# Editing a minibinder against Coil containing protein from unclassified Caudoviricetes

Target sequence: MKLTLKTCLARADELGIEIHGDPSYRGDCPLEDSDLASFFAWDRYNYPQYESLIFHCETEFNPTSDSSYAYHTKSKAKGRLDGIADIVCLPVSSGAPAFLCELKRLDISKSLASKKRKEHFETQLLLLSSQKSFGNIAIVALGLEATRTAFKEYIDEYGKS

Starting binder sequence: GRKKFLKDLEKEYEKRKKKFSGFDPRVRSRLLSFMDRQVSGLQKLVEDSDDDNFDLFEIFFRWFFRIMDTYARKLRRRLRR

Here is the predicted structure of the unmutated complex.
């Protein structure tokens, strides 16, 4: 199957993964790392009560803490599978789902510009789909505002009143 | 194969749970509740599937334990502040 932006978006729909934002937007926009940094700064300022539950999974593999990773993922260890669920928030209340969000650029075509990035996106969608099947909130968000809005909605629904 | 994967999954999970014994009980409970779902969900996926999907299951395995390891580092830094 030929990987295009259109088939990547159709694949998200097929797997039941919501994309928050406007996937048709094209234009100048911040890098993913810039939006991630802004999101976590905003989160620490606005939701300090949840700081211990939310984190960014670093993209670089750290082999000093996991020898079993080395055995099972040796052929895939070198950076090919980075960026899996960039934002993870553990359940904010008893019985709540966790919140998992893959942040992409406001112009998603810039995030998925190459064949390798499109293939990696398929892996990200499969992980998000598994999280949804485990009962968690698992989404893709395009840009900073969509990410902030999605997290605010999660907290409004599941946070303590 | 499948049997070894499931054995390794359980072994690594039990080993890592011990790393959280001294942490805030509420936060540890939220993490372990989340991770219990991950391990149980992956066990079911592996049990319900053909052996052809092991590359994907290894990715999930790595991701689950990267979450635990990252979170342990985050909590240890906070305890030292």
């Amino acid at each position: 199957m030929k990987l295009t932006l259109k088939t990547c978006l159709a694949r998200a729909d097929e797997l039941g993964i919501e994309i928050h934002g406007d996937p048709s937007y094209r234009g100048d926009c911040p890098l993913e790392d810039s939006d991630l940094a802004s999101f976590f700064a905003w989160d620490r300022y606005n939701y300090p009560q949840y700081e211990s539950l939310i984190f960014h999974c670093e993209t670089e593999f750290n082999p000093t803490s996991d020898s079993s990773y080395a055995y099972h993922t040796k052929s895939k260890a070198k950076g090919r599978l980075d960026g899996i669920a960039d934002i993870v928030c553990l359940p904010v209340s008893s019985g709540a789902p966790a919140f998992l969000c893959e942040l992409k650029r406001l112009d998603i075509s810039k995030s998925l510009a190459s064949k390798k990035r499109k293939e990696h996106f398929e892996t990200q969608l499969l992980l998000l789909s598994s999280q949804k099947s485990f009962g968690n909130i698992a989404i893709v968000a395009l840009g900073l505002e969509a990410t902030r809005t999605a997290f605010k909605e999660y907290i409004d629904e599941y946070g303590k009143s | 194969g499948r049997k070894k994967f499931l054995k390794d999954l359980e072994k690594e999970y039990e080993k890592r749970k011990k790393k959280f014994s001294g942490f805030d009980p509420r936060v540890r409970s939220r993490l372990l509740s989340f991770m219990d779902r991950q391990v149980s969900g992956l066990q079911k996926l592996v049990e319900d599937s053909d052996d052809d999907n092991f590359d994907l299951f290894e990715i999930f395995f790595r991701w689950f334990f990267r979450i635990m390891d990252t979170y342990a580092r985050k909590l240890r830094r906070r305890l030292r502040r």

All structures and binding effects described here were predicted by computation, and none was measured in a laboratory.

## Round 1: Q38M

Q38M, in the binder's second helix, gave a far lower predicted affinity than the starting design, which remained the parent. The glutamine had hydrogen-bonded to target Q131 while resting against target F134. Methionine kept the F134 contact but had no amide to make that bond. The pose shifted, and binder R30 lost contacts with target L53, P91 and S93, suggesting that the glutamine helped hold the helix in register.

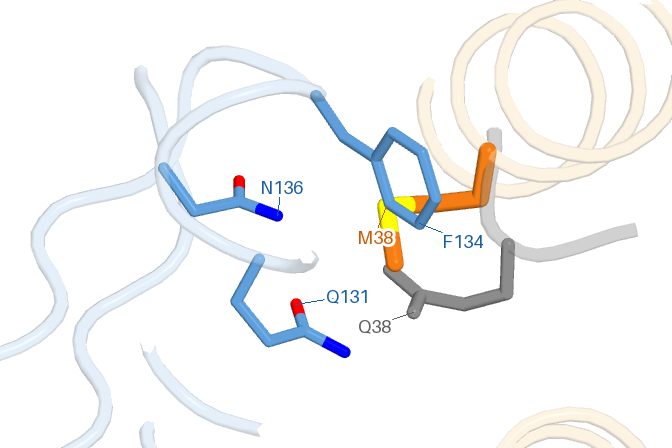
Q38M, with the old side chain in gray, the new one in orange, and target Q131, F134 and N136 in blue. The close-ups each come from a single predicted structure, whose polar contacts are dashed; some don't hold up in repeat predictions, and the text doesn't count them.

## Round 2: D8P

Predicted affinity was about the same with D8P, and the edit was not kept. Position 8 lay in the binder's first helix, where neither residue made steady contact with the target. Proline tends to disrupt helices, and binder F60 and Y71 did lose some packing, but at no evident cost.

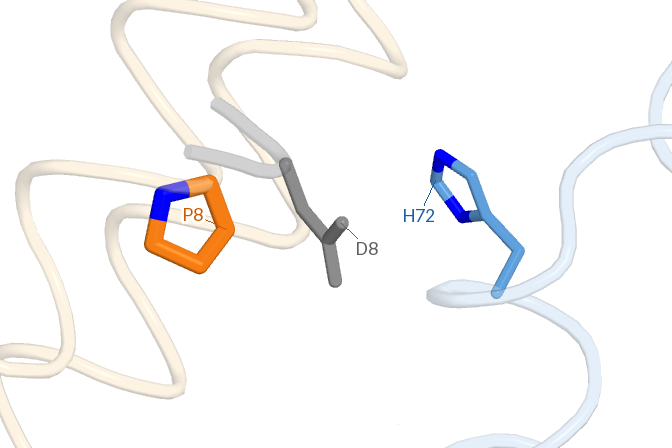
D8P on the binder, shown with target H72.

## Round 3: K4F and L45N

Together, K4F and L45N left predicted affinity essentially unchanged, so the parent stayed. Binder position 4, in the first helix, had no steady target contact before or after. In the second helix, L45 had leaned on target F134, whereas asparagine only grazed target S130, S133 and F134. That leucine contact therefore looked dispensable, at least alongside K4F.

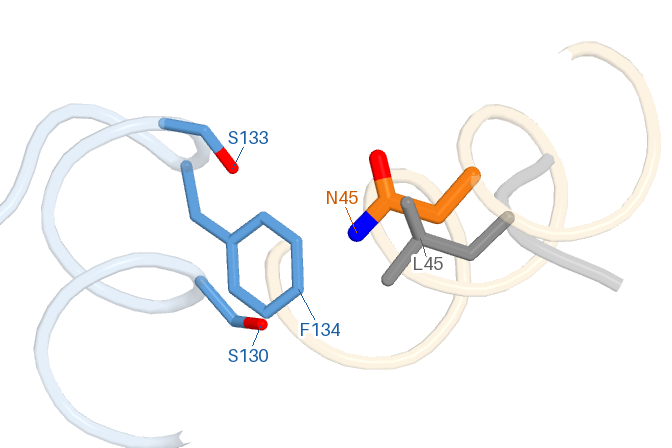
L45N with target S130, S133 and F134.

## Round 4: F54L

F54L raised predicted affinity, and this variant became the parent. Neither phenylalanine nor the smaller leucine at this third-helix position touched the target steadily, so the contacts did not explain the gain.

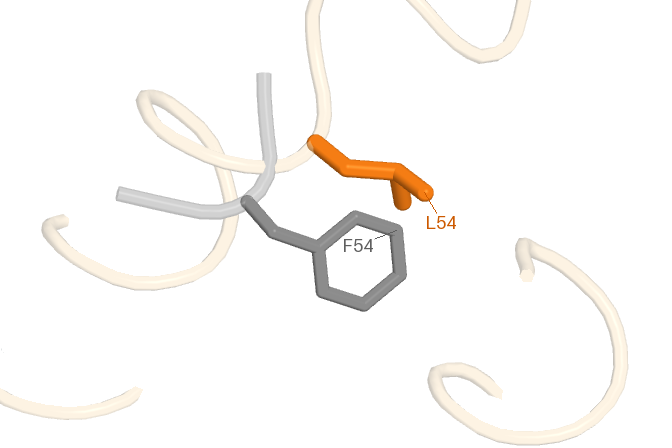
F54L, with no target residue close enough to be drawn.

## Round 5: R78M

R78M made no real difference to predicted affinity and was not carried forward. Near the end of the binder's third helix, arginine had formed a salt bridge with target E51, while methionine lay against target E51 and S52. Binder R81 picked up a salt bridge to E51, which may have compensated for the missing charge.

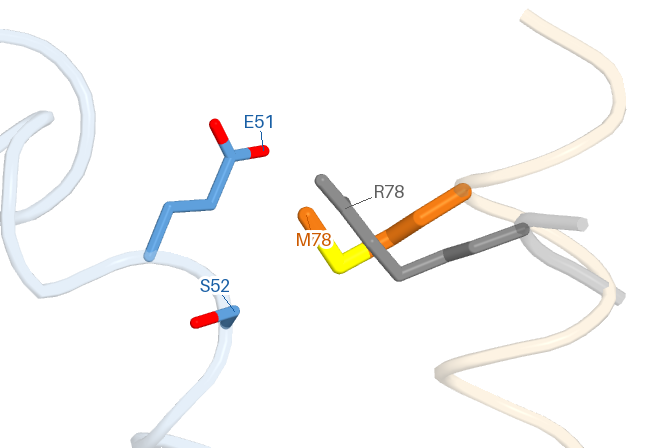
R78M with target E51 and S52.

## Round 6: E58S and I59F

With E58S and I59F in the third helix, predicted affinity was higher, and both joined F54L in the parent. Binder position 58 had no steady target contact in either form. I59 had touched only target T123, but phenylalanine reached L81, I84 and L127 as well.

Filling that largely hydrophobic patch with a bigger side chain was a plausible source of the gain, although neither edit was tried alone. Among other changes, binder L42 gained contact with target F134, and binder R62 lost contact with target L81.

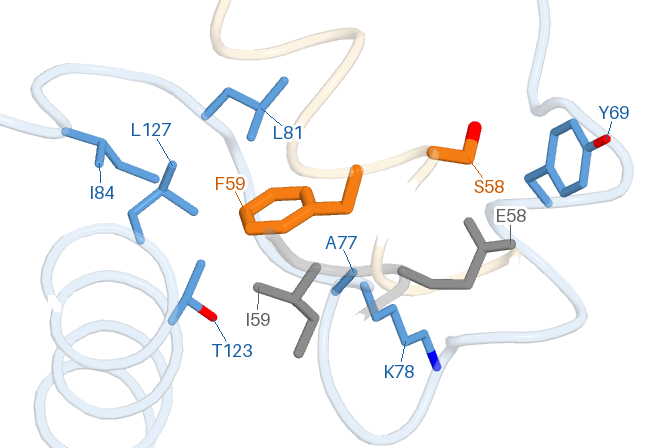
I59F and E58S, with target residues including L81, I84, T123 and L127.

## Round 7: L31I

After L31I, predicted affinity stayed about level, and the parent was retained. Leucine in the binder's second helix had sat against target L90, which isoleucine only brushed. Binder R37 also gained a hydrogen bond to the backbone of target A96. A hydrophobic residue of the same size seemed acceptable here despite its different branching.

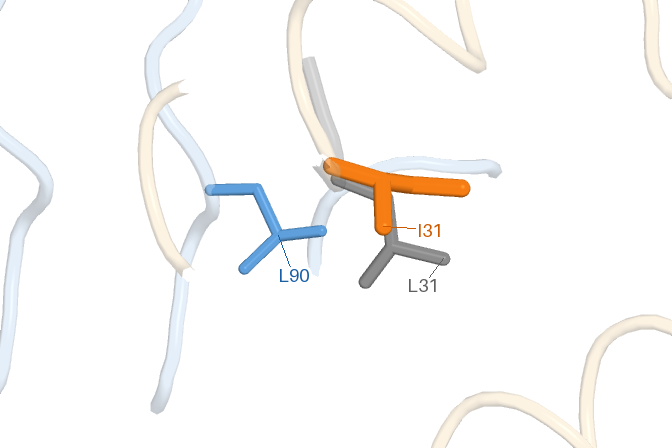
L31I with target L90.

## Round 8: K74R and R78Y

The pair K74R and R78Y lowered predicted affinity and was dropped. In the binder's third helix, K74 had lain against target F55, whereas arginine hydrogen-bonded to the backbone of target E51 and I54. Binder R78 had touched target E51 and bonded to its backbone, but tyrosine found no steady partner. Binder L42 also lost target F134. The new hydrogen bonds apparently did not offset the losses, though neither edit could be blamed individually.

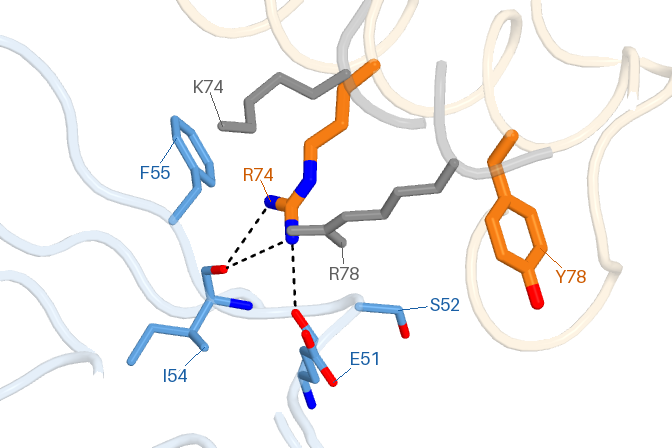
K74R and R78Y with target E51, S52, I54 and F55, the old binder laid onto the new pose.

## Round 9: V27Y and R37H

Predicted affinity was far lower with V27Y and R37H, both in the second helix, and neither was kept. V27 had only skimmed target S52, while tyrosine settled against target S52 and L53. R37 had hydrogen-bonded to the backbone of target G135, while the shorter histidine merely grazed target F134. The pose shifted too. The lost bond, the added bulk or both could have been responsible.

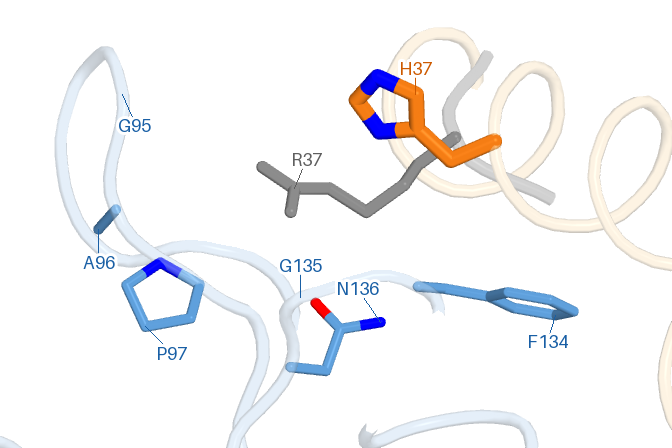
R37H with target G95, A96, P97, F134, G135 and N136.

## Round 10: F60Y

F60Y sent predicted affinity far lower, leaving the parent in place. This third-helix phenylalanine had nestled against target L126, L127 and S130. Tyrosine lost L126, reached target F134 and hydrogen-bonded to target S130 and Q131 as the pose shifted. Accommodating the hydroxyl probably pulled the ring out of a better hydrophobic fit. New hydrogen bonds need not help, since polar groups must give up water to form them.

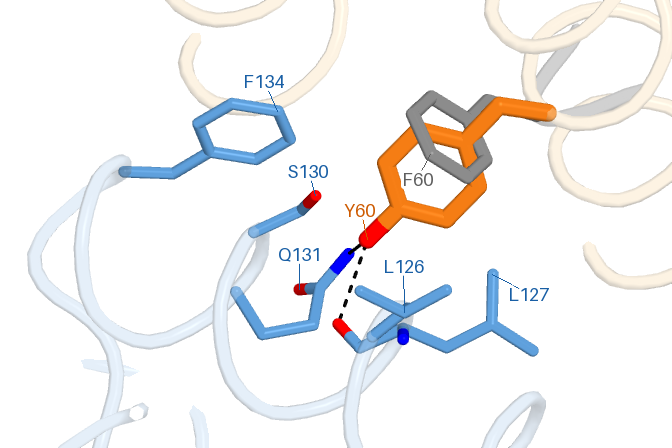
F60Y with target L126, L127, S130, Q131 and F134.

## Round 11: R37K

R37K came out lower in predicted affinity and was discarded. Lysine preserved the charge but lost arginine's hydrogen bond to the backbone of target G135, making only glancing contact with the target loops around A96 and G135. Binder L42 lost target F134 as well. The site thus appeared to favor arginine's reach and guanidinium group over positive charge alone.

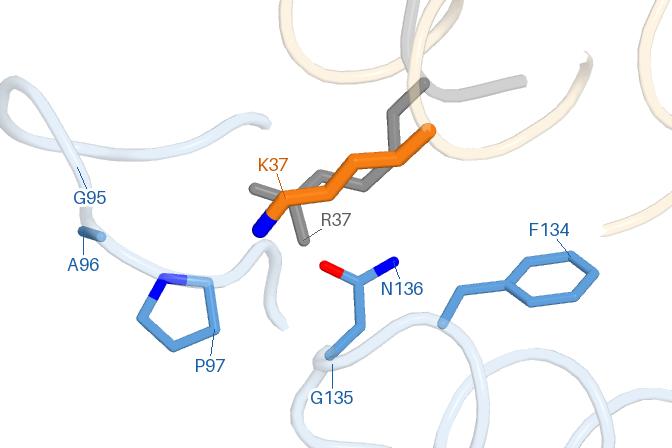
R37K with target G95, A96, P97, F134, G135 and N136.

## Round 12: L42Y

Predicted affinity fell with L42Y, so the parent kept its leucine. Both side chains at this second-helix position contacted target F134. With tyrosine, however, the pose shifted, binder F60 lost target S130, and binder W63 lost its packing against target L100 and Q131. The larger ring may have pried the neighboring third helix from its seat.

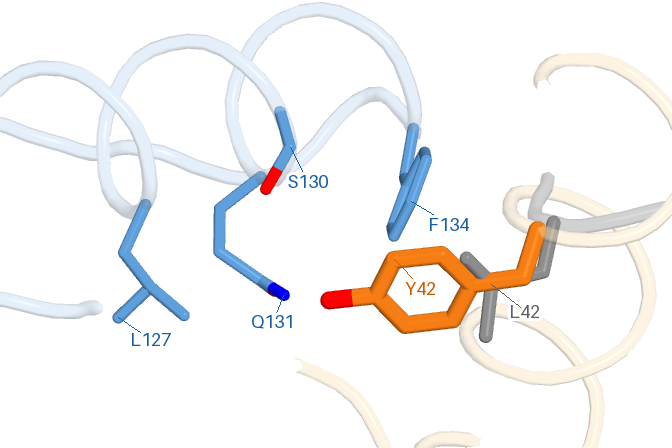
L42Y with target L127, S130, Q131 and F134.

## Round 13: R30L and F34E

Combining R30L and F34E gave a far lower predicted affinity, and the parent stood. In the binder's second helix, R30 had stretched across target L53, P91 and S93, and F34 had covered target L90 and A98. The variant could not be placed reliably on the target, so its contacts were unknown. Putting a carboxylate against a nonpolar patch was a likely penalty, but it could not be separated from the loss of the arginine.

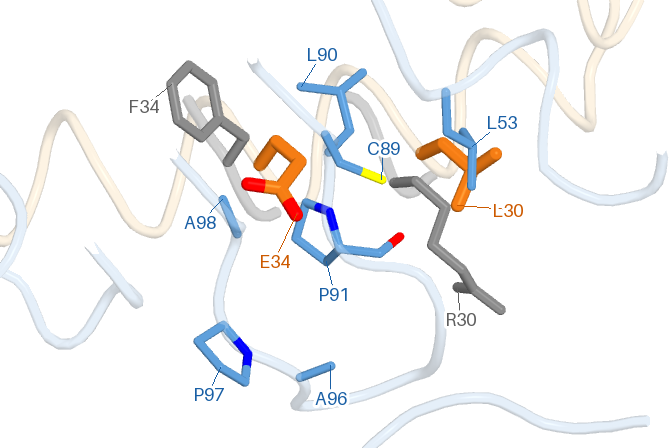
R30L and F34E with target residues including L53, L90, P91 and A98, the variant laid onto the parent's pose.

## Round 14: L31F

L31F lowered predicted affinity and was not adopted. Phenylalanine still met target L90, but the pose shifted. Binder R30 traded its packing against target P91 and S93 for a bond to the P91 backbone, and binder R37 lost its bond to target G135. Since isoleucine had been tolerated, the ring was probably too bulky.

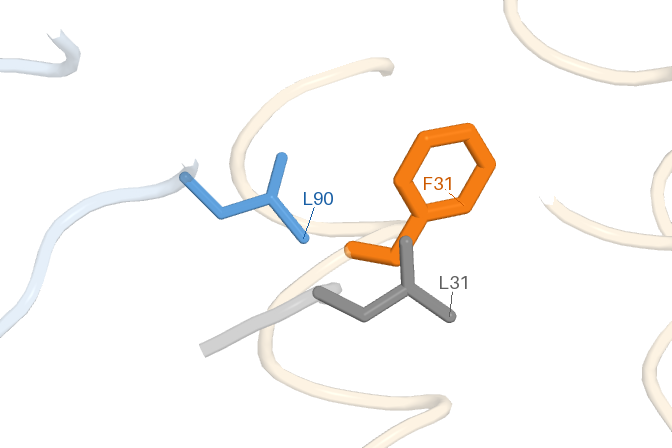
L31F with target L90.

## Round 15: R37M and L42Y

For R37M with L42Y, predicted affinity was far lower, and the parent was unchanged. Methionine lost the bond to target G135 and only brushed target F134 and N136, while tyrosine kept the F134 contact. In the shifted pose, binder F59, F60 and W63 lost target T123, S130 and L100, respectively. The drop exceeded that of L42Y alone, suggesting an added cost from replacing the arginine.

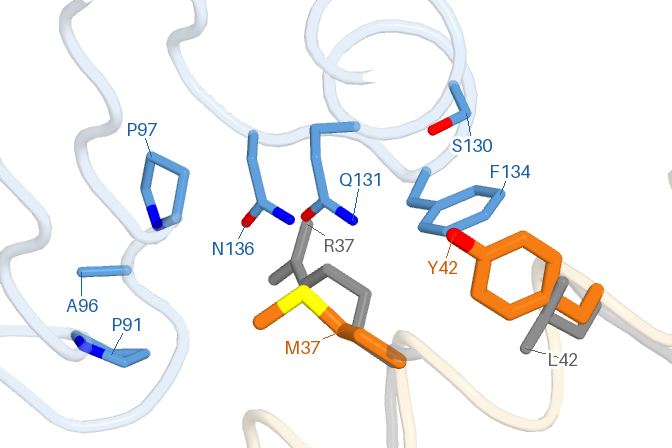
R37M and L42Y, with target residues including S130, Q131, F134 and N136.

## Round 16: D55V and Y71F

D55V and Y71F, both in the third helix, yielded a lower predicted affinity and were not kept. Binder position 55 made no steady target contact either way. At 71, phenylalanine preserved the ring contacts with target F55 and L90 but lost the hydrogen bond to the backbone of target S52, and the pose shifted. The hydroxyl may have been an anchor, though D55V could also have contributed.

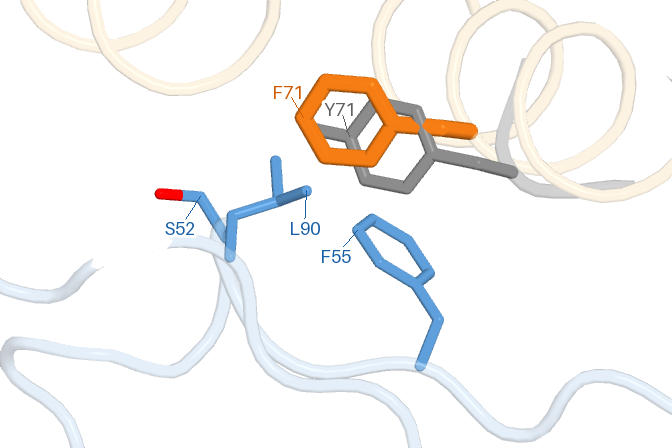
Y71F with target S52, F55 and L90.

## The final design: F54L, E58S and I59F

The best design was the parent from round 6, carrying F54L, E58S and I59F. Its predicted affinity was far higher than the starting design's, and its interface was modelled with confidence.

Final binder sequence: GRKKFLKDLEKEYEKRKKKFSGFDPRVRSRLLSFMDRQVSGLQKLVEDSDDDNLDLFSFFFRWFFRIMDTYARKLRRRLRR

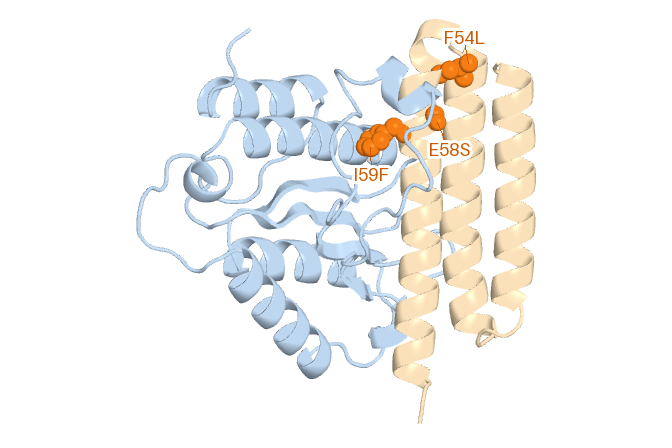
The whole final complex, with the target in pale blue, the binder in pale orange, and the side chains that differ from the start as orange spheres.

## What this target wants from a binder

The predictions favored an aromatic core on the binder's third helix: F59 against target L81, I84, T123 and L127, F60 against target L126, L127 and S130, and W63 against target I84 and L100. Farther along, binder I67, T70 and Y71 covered target F55, with Y71 also bonding to the target backbone. Binder W63, I67 and T70 were never edited, so their importance was inferred from contacts alone. Leucine was preferred to phenylalanine at binder position 54, for reasons the contacts did not reveal.

On the binder's second helix, the predictions favored glutamine at 38 for target Q131, arginine at 37 for the backbone of target G135, and medium-sized aliphatic residues at 31 and 42 for target L90 and F134. Binder R30 and F34 were best left in place, judging from their joint replacement.

The changes to avoid, by these predictions, were aromatic bulk at binder positions 31 and 42, a hydroxyl on F60, and loss of the hydrogen bonds from R37 and Q38. Extra contacts did not raise predicted affinity when they came with a shifted pose.